Maturing an antibody Fv against a DUF3788 family protein from Bowmanella yangjiangensis

Target, DUF3788 family protein (possibly one domain of it): METINKIELADRQVFPSEAVLAGILGDSSYQAYLMLLKRFEPLGLSVNWRYYTDGSAWLCKVQFKRRTIVWMSAWKGFMQATLYVPKKCLEDVLALDIAEATRARILATQNVGQSKPCIVDITNSAAVDECCKLIKYKIAS

Starting antibody, heavy and light variable domains: VH: EVQLQQSGPELVKPGASVKISCKASGYTFTIYAMNWMKQSPEKSLEWIGEIFPLLDETTDNQKFKAKATLTVDKSSSTAYMQLKSLTSEDSAVYYCARHDFFYWGQGTSVTVSS VL: DIVLTQSPASLAVSLGQRATISCRASESVYDEIENLLQWYQQKPGQPPKVLIYAASNLFSGVPARFSGSGSGTDFSLNIHPVEEDDIAMYFCQQDLSTVVTFGGGTKLEIK

Here is the predicted structure of the unmutated complex.
């Protein structure tokens, strides 16, 4: 029997509290998520959890002032961070000091309109570091 | 539970200044911007600006740049808006609201006697 | 600034019927994946209360008889069936641009 991983937080009535997220993400990925949240403070990022009927899930919008920098979605075993950058910025993003596996994933991910999704699964401190490099690029661009 | 408690009503004379407070509780104050809005009796809501407590930076509606000054006190989780050189056109209800606009203060009525 | 134009300015609807309020933006409020258009209800002496965010998402605790639709520049708030508790002012709002703006409001009355 194959279990297909899918987005969590589908119940509109269940707010993504710390207890709820800890149960979904598991111990190590929840600690990585907490590390990422700590990195948001010195970067001036704010968080905003909302339920989206379109995808039937709670998503977290992470903003620098009014600019959306990161979308976070909860999956069984990890928080997924997605940054949308303009297609024209792809070369700049690929030049960042990020892992080859992350570059390959960025290249393989289908564009959304005029944007390239940059996806990082937040499973450990290395993933947090890569996510922060993408975040800093997007804030500065 | 998120709450934004604003200071009470103000009755002031033209030319004076007022400082309105908005005390936040139930969330981490420093990671959310605070918005300020004006609602005059015959007009829609107008956004005055927002302040980011961690950055101590504001984004202002240019219309209000000379009228309003936004500040925060992180230690008390309180945002402030100072209105200066008051005229009768400044008579309104003023609201604070968290960055997401899901949580609003109860409003502060400012009346400038003409 | 993105100008939001609501229509009608005032609306009288019988109990149980449908009320439709429109909001037109002077330019698109669509960003990377969402329309940054909200709807608020405001009763006298109270702050605005969010009903709908990102065009069509119902805020927690808001009755299902409220719904939002539209994209880009044209948006609607729908109330069906209209109840006495719905007598209020209704505003649209966008937070895409660096200057947040609100619509002029629509007054809903029961006829």
């Amino acid at each position: 029997m194959e279990t297909i991983n899918k987005i969590e937080l589908a119940d509109r009535q269940v707010f993504p509290s710390e207890a709820v997220l800890a149960g979904i993400l598991g111990d190590s990925s929840y600690q990585a998520y907490l590390m990422l949240l700590k990195r948001f403070e010195p970067l001036g990022l704010s968080v905003n959890w909302r339920y989206y009927t379109d995808g039937s899930a709670w998503l977290c919008k992470v903003q620098f002032k009014r600019r959306t920098i990161v979308w976070m979605s909860a999956w069984k075993g990890f928080m997924q961070a997605t940054l949308y950058v303009p297609k024209k910025c792809l070369e700049d993003v690929l030049a960042l000091d990020i892992a080859e596996a992350t570059r390959a994933r960025i290249l393989a991910t289908q564009n959304v309109g005029q944007s390239k999704p940059c996806i990082v699964d937040i499973t450990n401190s290395a993933a947090v570091d890569e996510c922060c490099k993408l975040i800093k690029y997007k804030i500065a661009s | 539970e998120v709450q934004l408690q604003q200071s009470g009503p103000e009755l002031v004379k033209p030319g004076a200044s007022v400082k309105i407070s908005c005390k936040a509780s139930g969330y981490t104050f420093t990671i959310y911007a605070m918005n300020w809005m004006k609602q005059s009796p015959e007009k829609s809501l107008e956004w005055i600006g927002e302040i980011f407590p961690l950055l101590d930076e504001t984004t202002d509606n240019q219309k209000f740049k000379a009228k309003a000054t936004l500040t925060v006190d992180k230690s008390s989780s309180t945002a402030y808006m100072q209105l200066k050189s008051l005229t009768s056109e400044d008579s309104a209800v003023y609201y604070c609201a968290r960055h997401d606009f899901f949580y609003w203060g109860q409003g502060t009525s400012v009346t400038v006697s003409s | 600034d993105i100008v939001l134009t609501q229509s009608p300015a005032s609306l009288a609807v019988s109990l149980g019927q449908r009320a439709t309020i429109s909001c037109r933006a002077s330019e698109s409020v669509y960003d990377e994946i969402e329309n940054l258009l909200q709807w608020y209800q405001q009763k006298p002496g109270q702050p605005p209360k969010v009903l709908i965010y990102a065009a069509s998402n119902l805020f927690s605790g808001v009755p299902a008889r409220f719904s939002g639709s539209g994209s880009g520049t044209d948006f609607s708030l729908n109330i069906h069936p209209v109840e006495e508790d719905d007598i209020a002012m209704y505003f649209c709002q966008q937070d895409l641009s660096t200057v947040v703006t609100f619509g002029g409001g629509t007054k809903l009355e029961i006829k």

Residues are numbered sequentially along each chain shown, not by an antibody scheme. The structures and the effects on binding described here are all outputs of a structure prediction model, and none has been tested by experiment.

The target's site is a patch of strands and loops with a strongly basic character: Arg50, Lys61, Lys65 and Arg66 all lie within it. Aromatic residues Tyr51, Tyr52, Phe64, Trp71 and Tyr84 add flat, greasy surface. In the starting model, the heavy chain covers the side around Gly44, Val47, Lys65 and Arg66, where heavy Glu50 forms a salt bridge with Arg66. The light chain covers Tyr51, Tyr52, Lys61 and Trp71, where light Glu34 pairs with Lys61. Each mutant below is built on the running best, which at first is the starting antibody.

1. The first mutant puts isoleucine in place of heavy Leu55 (CDR-H2) and leucine in place of light Glu32 (CDR-L1). Predicted affinity is essentially unchanged, and the running best stays as it is. Heavy Leu55 rests against the target's Gly44 and Phe64; Ile55 keeps Gly44 but trades Phe64 for Pro42. Light Glu32 makes only slight contact with Val112 and Ser115, and Leu32 makes none that lasts. Leucine and isoleucine are similar in size and greasiness, which probably helps explain the small effect.

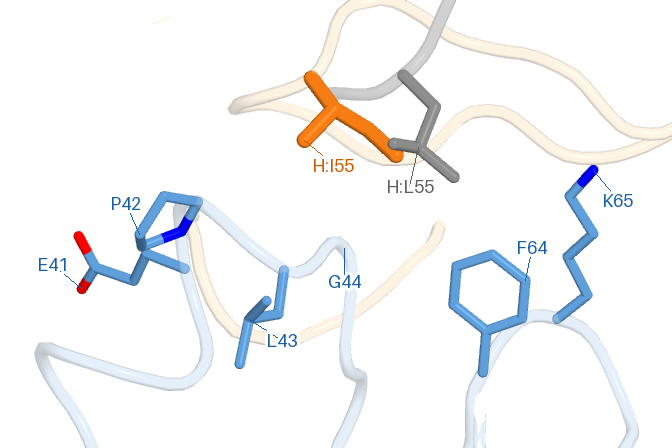
Isoleucine in place of heavy Leu55, with the old side chain gray, the new one orange, and target residues including Pro42, Gly44 and Phe64 blue. These views use one predicted model apiece and draw its polar contacts as dashes; the discussion ignores those that don't recur across predictions.

2. Three light-chain mutations come next: proline in place of Glu34 (CDR-L1), glutamate in place of Tyr53 (framework) and histidine in place of Asn57 (CDR-L2). Predicted binding is greatly reduced, so none is kept. In the running best, Glu34 pairs with the target's Lys61 and touches Trp71, Tyr53 lies on Arg50 and Tyr51, and Asn57 bonds to the backbone of Thr53. The model finds no reliable placement for the mutant, so its new contacts cannot be read. Proline has no charge to offer Lys61, a likely part of the loss, but the three mutations are not separated.

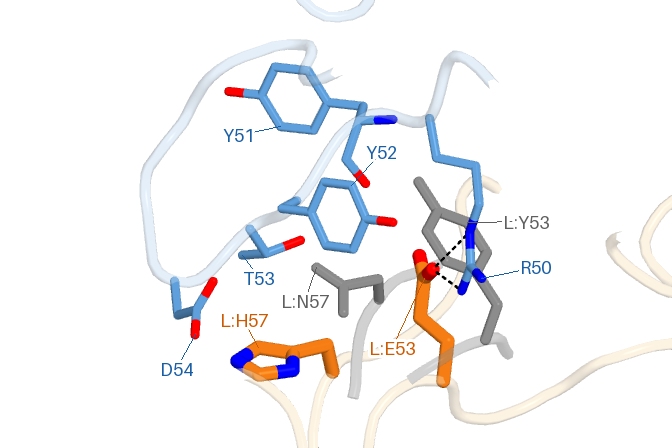
Glutamate in place of light Tyr53 and histidine in place of light Asn57, near the target's Arg50, Tyr51, Tyr52, Thr53 and Asp54.

3. This mutant carries glutamine in place of heavy Asp100 (CDR-H3), tyrosine in place of light Leu58 (CDR-L2) and lysine in place of light Thr98 (CDR-L3). Predicted affinity rises by a large margin, and all three mutations go forward in the new running best. Heavy Asp100 sits against the target's Asn48, whereas Gln100 hydrogen-bonds to Gln63, a plausible match of two polar side chains. Light Tyr58 covers Arg12 and also bonds to it through its backbone. Lys98 reaches Arg66 through its backbone too, so its side-chain charge is not what makes that bond. Which mutation matters most is unknown.

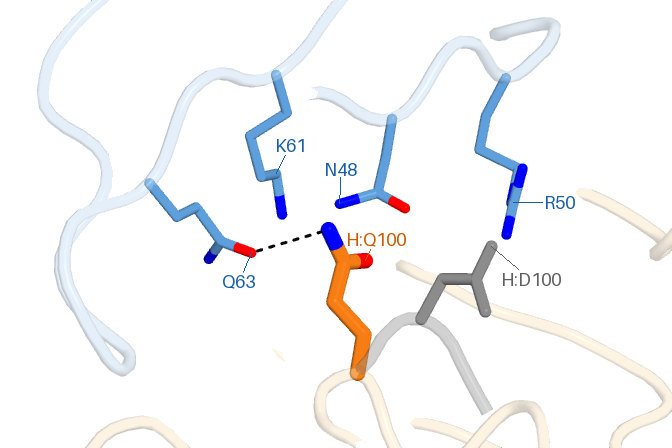
Glutamine in place of heavy Asp100, near the target's Asn48, Arg50, Lys61 and Gln63.

4. Here tryptophan stands in place of heavy Phe52 (CDR-H2) and methionine in place of light Tyr58. Predicted affinity falls, and the running best is retained. Trp52 touches the same target residues as Phe52: Gly44, Phe64 and Lys65. Met58 keeps the backbone hydrogen bond to Arg12 but no longer covers that residue. Tryptophan's extra bulk may fit less easily, though the contacts do not show this, and the pair cannot be untangled.

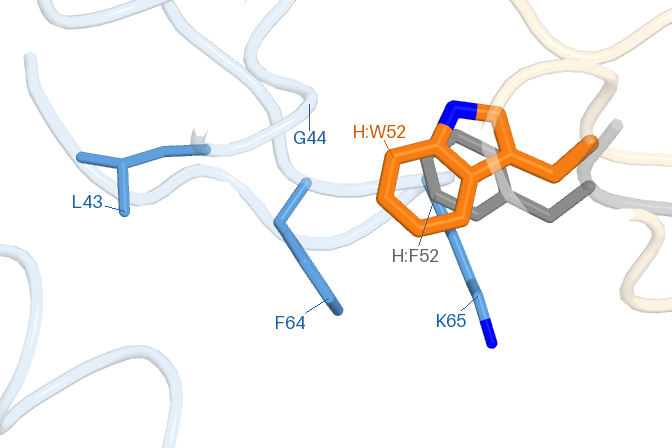
Tryptophan in place of heavy Phe52, near the target's Leu43, Gly44, Phe64 and Lys65.

5. Two heavy-chain mutations follow: valine in place of Ala33 (CDR-H1) and tyrosine in place of Phe52. Predicted binding is improved, and both become part of the running best. Ala33 has no steady contact with the target, while the larger Val33 reaches Lys65. Tyr52 stays against Phe64 and Lys65 and gains a hydrogen bond to the backbone of Gly44. The likely reason is that tyrosine keeps the aromatic ring and adds a polar group, although Val33 may contribute as well.

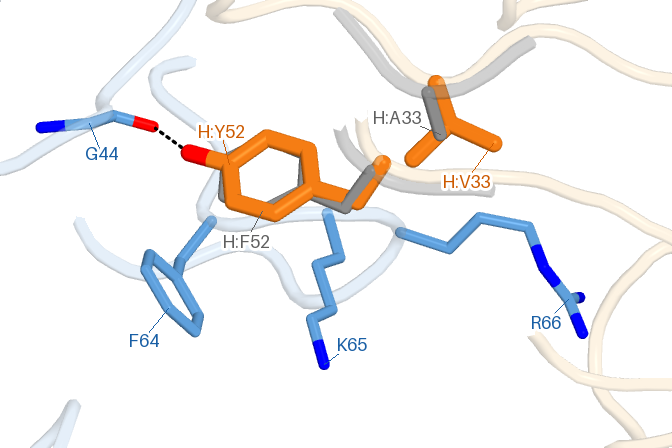
Tyrosine in place of heavy Phe52 and valine in place of heavy Ala33, near the target's Gly44, Phe64, Lys65 and Arg66.

6. Arginine now replaces heavy Glu57 (CDR-H2), and threonine replaces light Phe59 (CDR-L2). The pair is predicted to be harmless, with affinity about level, and it is not carried forward. Heavy Glu57 forms a salt bridge with the target's Lys65; Arg57 instead brings a second positive charge close to it. Light Phe59 lies against Arg50, while Thr59 only grazes Arg12. Contacts this much poorer would suggest a loss, so they do not explain the level result.

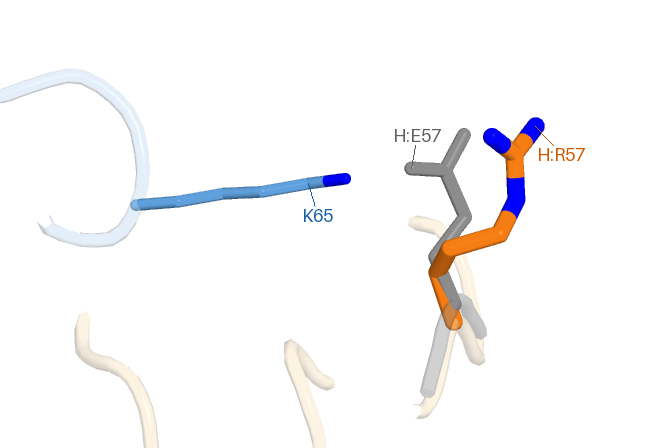
Arginine in place of heavy Glu57, near the target's Lys65.

7. The next mutant has asparagine in place of heavy Tyr103 (CDR-H3) and arginine in place of light Tyr53. Predicted affinity falls steeply, and the running best does not change. Heavy Tyr103 has only a marginal contact with the target's Arg50. Light Tyr53 does more, covering Arg50 and Tyr52 and bonding to the backbone of Tyr51. The mutant has no dependable modelled pose. Arginine, like the glutamate tried here earlier, lacks tyrosine's aromatic ring, which may be what this spot needs, but Asn103 could share the blame.

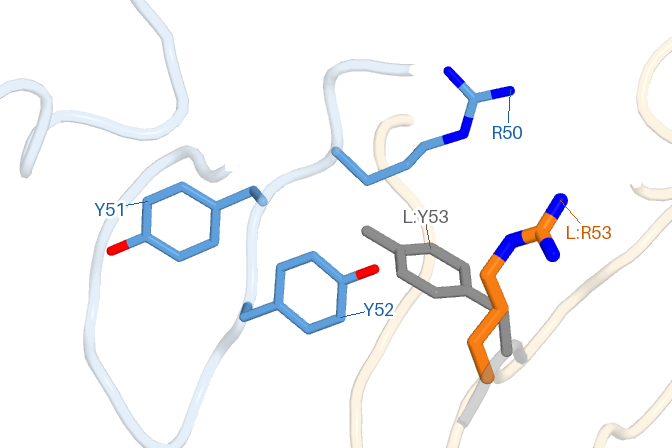
Arginine in place of light Tyr53, laid onto the earlier design's pose, near the target's Arg50, Tyr51 and Tyr52.

8. Three light-chain residues change together: phenylalanine in place of Ile33 (CDR-L1), isoleucine in place of Asn57 and aspartate in place of Lys98. The combination is predicted to be very harmful and is dropped. Phe33 still touches the target's Trp71 and Tyr84, and Asp98 keeps the backbone bond to Arg66. The clearest local change is at position 57, where Asn57's hydrogen bond to the backbone of Thr53 disappears and Ile57 makes only weak contacts. Isoleucine's side chain has no polar group to replace that bond, a probable but unisolated cause.

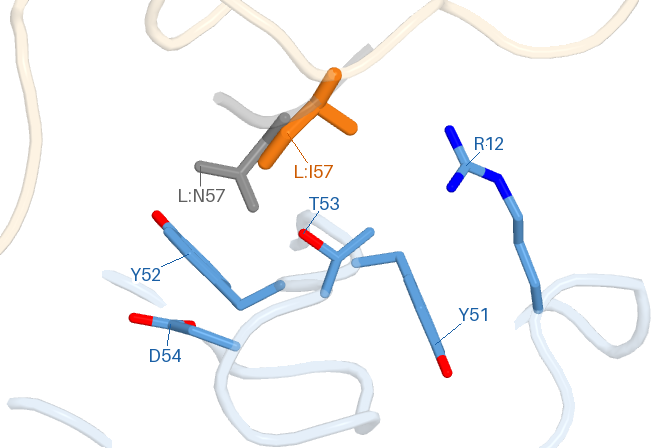
Isoleucine in place of light Asn57, near the target's Arg12, Tyr51, Tyr52, Thr53 and Asp54.

9. Now asparagine takes the place of light Ser56 (CDR-L2), and serine takes the place of its neighbor Asn57. Predicted affinity rises, and both mutations join the running best. Ser56 only brushes the target's Thr53. Asn56 sits firmly against Thr53, bonds to it through its backbone and also hydrogen-bonds to Asp54. Ser57 keeps the bond to the backbone of Thr53 but gives up Asn57's contact with Tyr52, which light Ala54 now touches. Asparagine's longer polar side chain probably helps at position 56, though the two mutations are tested only as a pair.

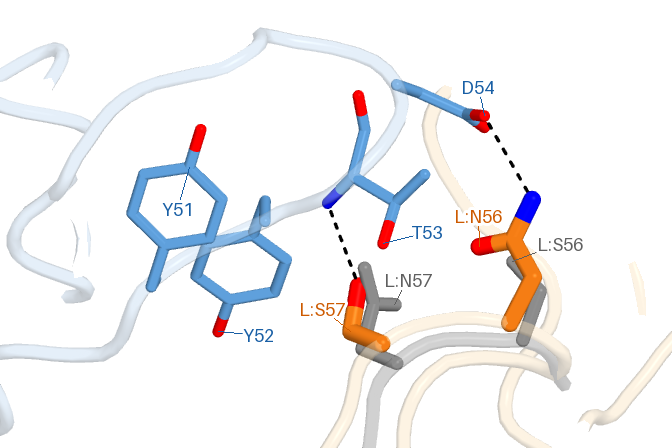
Serine in place of light Asn57 and asparagine in place of light Ser56, near the target's Tyr51, Tyr52, Thr53 and Asp54.

10. Two more light-chain mutations are alanine in place of Ser57 and arginine in place of Ser97 (CDR-L3). Predicted binding drops sharply, leaving the running best in place. Ser57 bonds to the backbone of the target's Thr53, and Ser97 bonds to Arg66 through its own backbone. No trustworthy pose emerges for the mutant. Alanine has no hydroxyl group, so it cannot make Ser57's side-chain bond; that may well matter, but Arg97 is an equally open suspect.

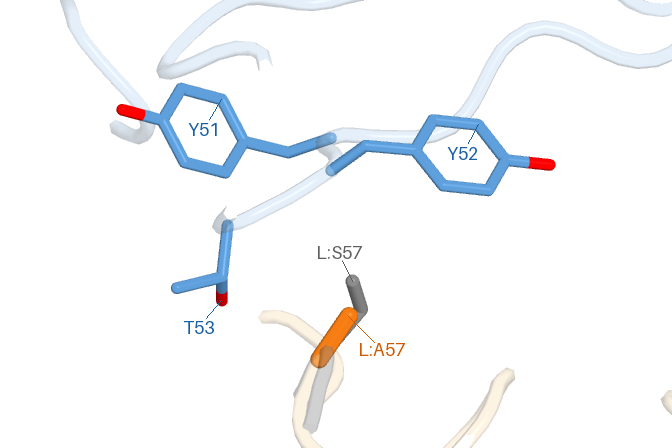
Alanine in place of light Ser57, laid onto the earlier design's pose, near the target's Tyr51, Tyr52 and Thr53.

11. The heavy chain takes histidine in place of Ile31 (CDR-H1), glutamine in place of Glu57 and glutamate in place of Phe102 (CDR-H3). Predicted binding is unchanged, and the running best stands. His31 keeps Ile31's contacts with the target's Gly44 and Leu45 and adds a hydrogen bond to the backbone of Glu41. Gln57 exchanges a salt bridge with Lys65 for a hydrogen bond, while Glu102 swaps packing against Arg50 for a salt bridge. Gains and losses of charge pairing may roughly cancel.

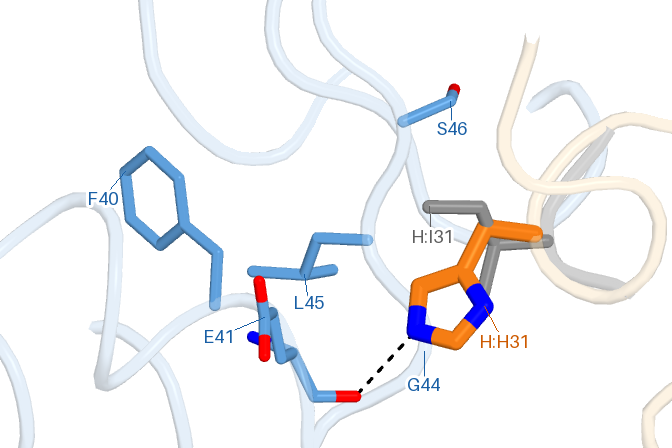
Histidine in place of heavy Ile31, near the target's Phe40, Glu41, Gly44, Leu45 and Ser46.

12. Arginine replaces light Glu32, and valine replaces light Tyr58. Predicted affinity falls heavily, and neither mutation is kept. Glu32 is busier than it was in the starting antibody: it touches the target's Gly113 and Gln114 and hydrogen-bonds to Ser115 and to the backbone of Gln114. Tyr58 bonds to Arg12 through its backbone. The mutant's pose is too uncertain to interpret. Arginine is longer and oppositely charged, so it probably cannot simply take over Glu32's role, but Val58 may also contribute.

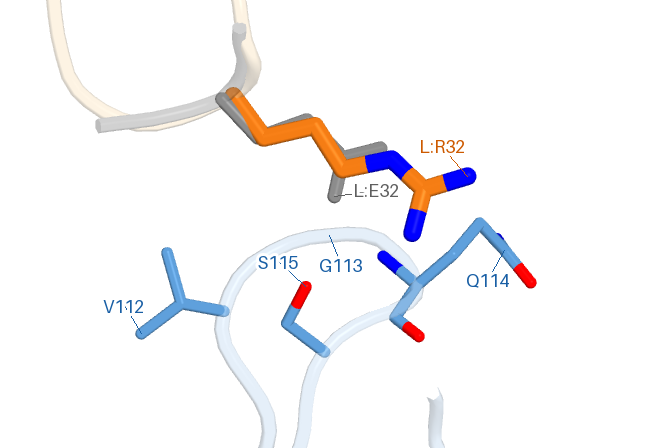
Arginine in place of light Glu32, laid onto the earlier design's pose, near the target's Val112, Gly113, Gln114 and Ser115.

13. In the heavy chain, phenylalanine replaces Tyr32 (CDR-H1) and valine replaces Tyr103. The pair is predicted to be strongly harmful, so the running best holds. Tyr32 sits against the target's Ser46 and hydrogen-bonds to the backbone of Val47. Phe32 lacks the hydroxyl group, loses that bond and only skims Val47. Tyr103's slight contact with Arg50 vanishes in Val103. The missing hydroxyl is a reasonable explanation, but not an isolated one.

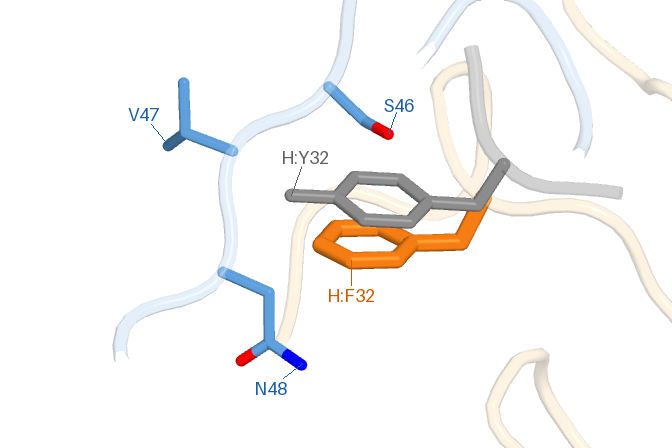
Phenylalanine in place of heavy Tyr32, near the target's Ser46, Val47 and Asn48.

14. The last mutant has glutamine in place of heavy Glu50 (CDR-H2) and lysine in place of light Asn56. Predicted binding is far weaker, and both mutations are discarded. Glu50 forms a salt bridge with the target's Arg66, while Asn56 holds Thr53 and Asp54. The model cannot settle on a pose. Glutamine is neutral and cannot keep the salt bridge, a likely contributor, though Lys56 changes a second contact point at once.

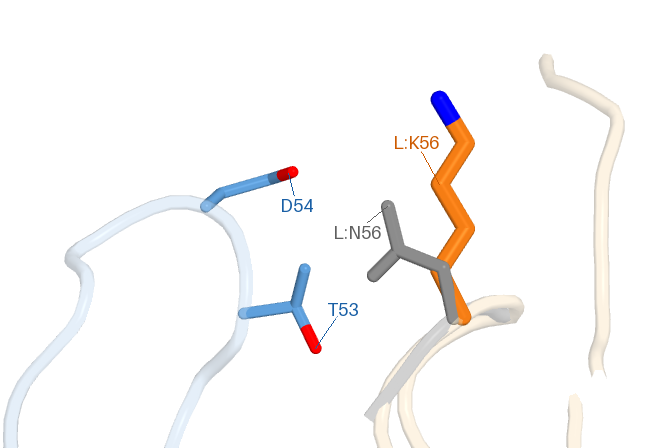
Lysine in place of light Asn56, laid onto the earlier design's pose, near the target's Thr53 and Asp54.

The best design overall is the mutant from paragraph 9, with a predicted affinity far above that of the starting antibody. It carries heavy Val33, Tyr52 and Gln100, and light Asn56, Ser57, Tyr58 and Lys98.

Final antibody, heavy and light variable domains: VH: EVQLQQSGPELVKPGASVKISCKASGYTFTIYVMNWMKQSPEKSLEWIGEIYPLLDETTDNQKFKAKATLTVDKSSSTAYMQLKSLTSEDSAVYYCARHQFFYWGQGTSVTVSS VL: DIVLTQSPASLAVSLGQRATISCRASESVYDEIENLLQWYQQKPGQPPKVLIYAANSYFSGVPARFSGSGSGTDFSLNIHPVEEDDIAMYFCQQDLSKVVTFGGGTKLEIK

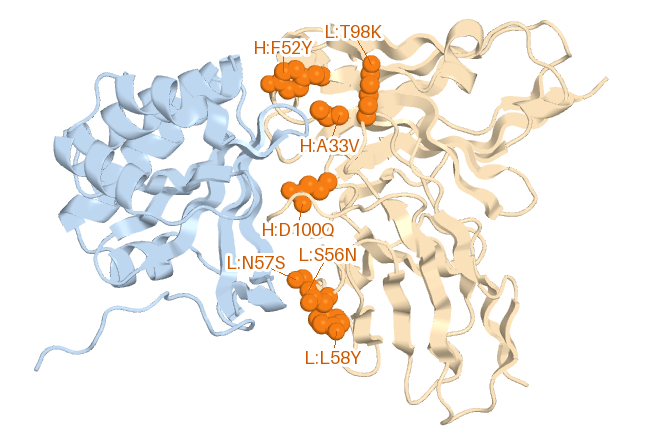
The whole final complex, with the target pale blue, the binder pale orange, and side chains that differ from the start shown as orange spheres.

What does this target want from a binder? The predictions favor acids facing its basic patch, with heavy Glu50 toward Arg66 and light Glu34 toward Lys61. They also favor tyrosines that combine a ring with a hydrogen bond: heavy Tyr32 at Val47, heavy Tyr52 at Gly44 and light Tyr53 at Tyr51. Near Thr53 and Asp54, small polar side chains suit light positions 56 and 57, and glutamine at heavy 100 suits Gln63.

The changes to avoid are losing the acid at heavy 50 or light 34, the ring at light 53, or the polar group at light 57. Each occurs only in mutants with large predicted losses, but always beside other mutations, so the blame remains provisional. Other positions look more forgiving: heavy 31, 55, 57 and 102 each accept a substitution within a mutant of unchanged predicted affinity. Light Glu32 calls for caution, since leucine is tolerated there in the starting antibody, while arginine appears in a much weaker mutant later on.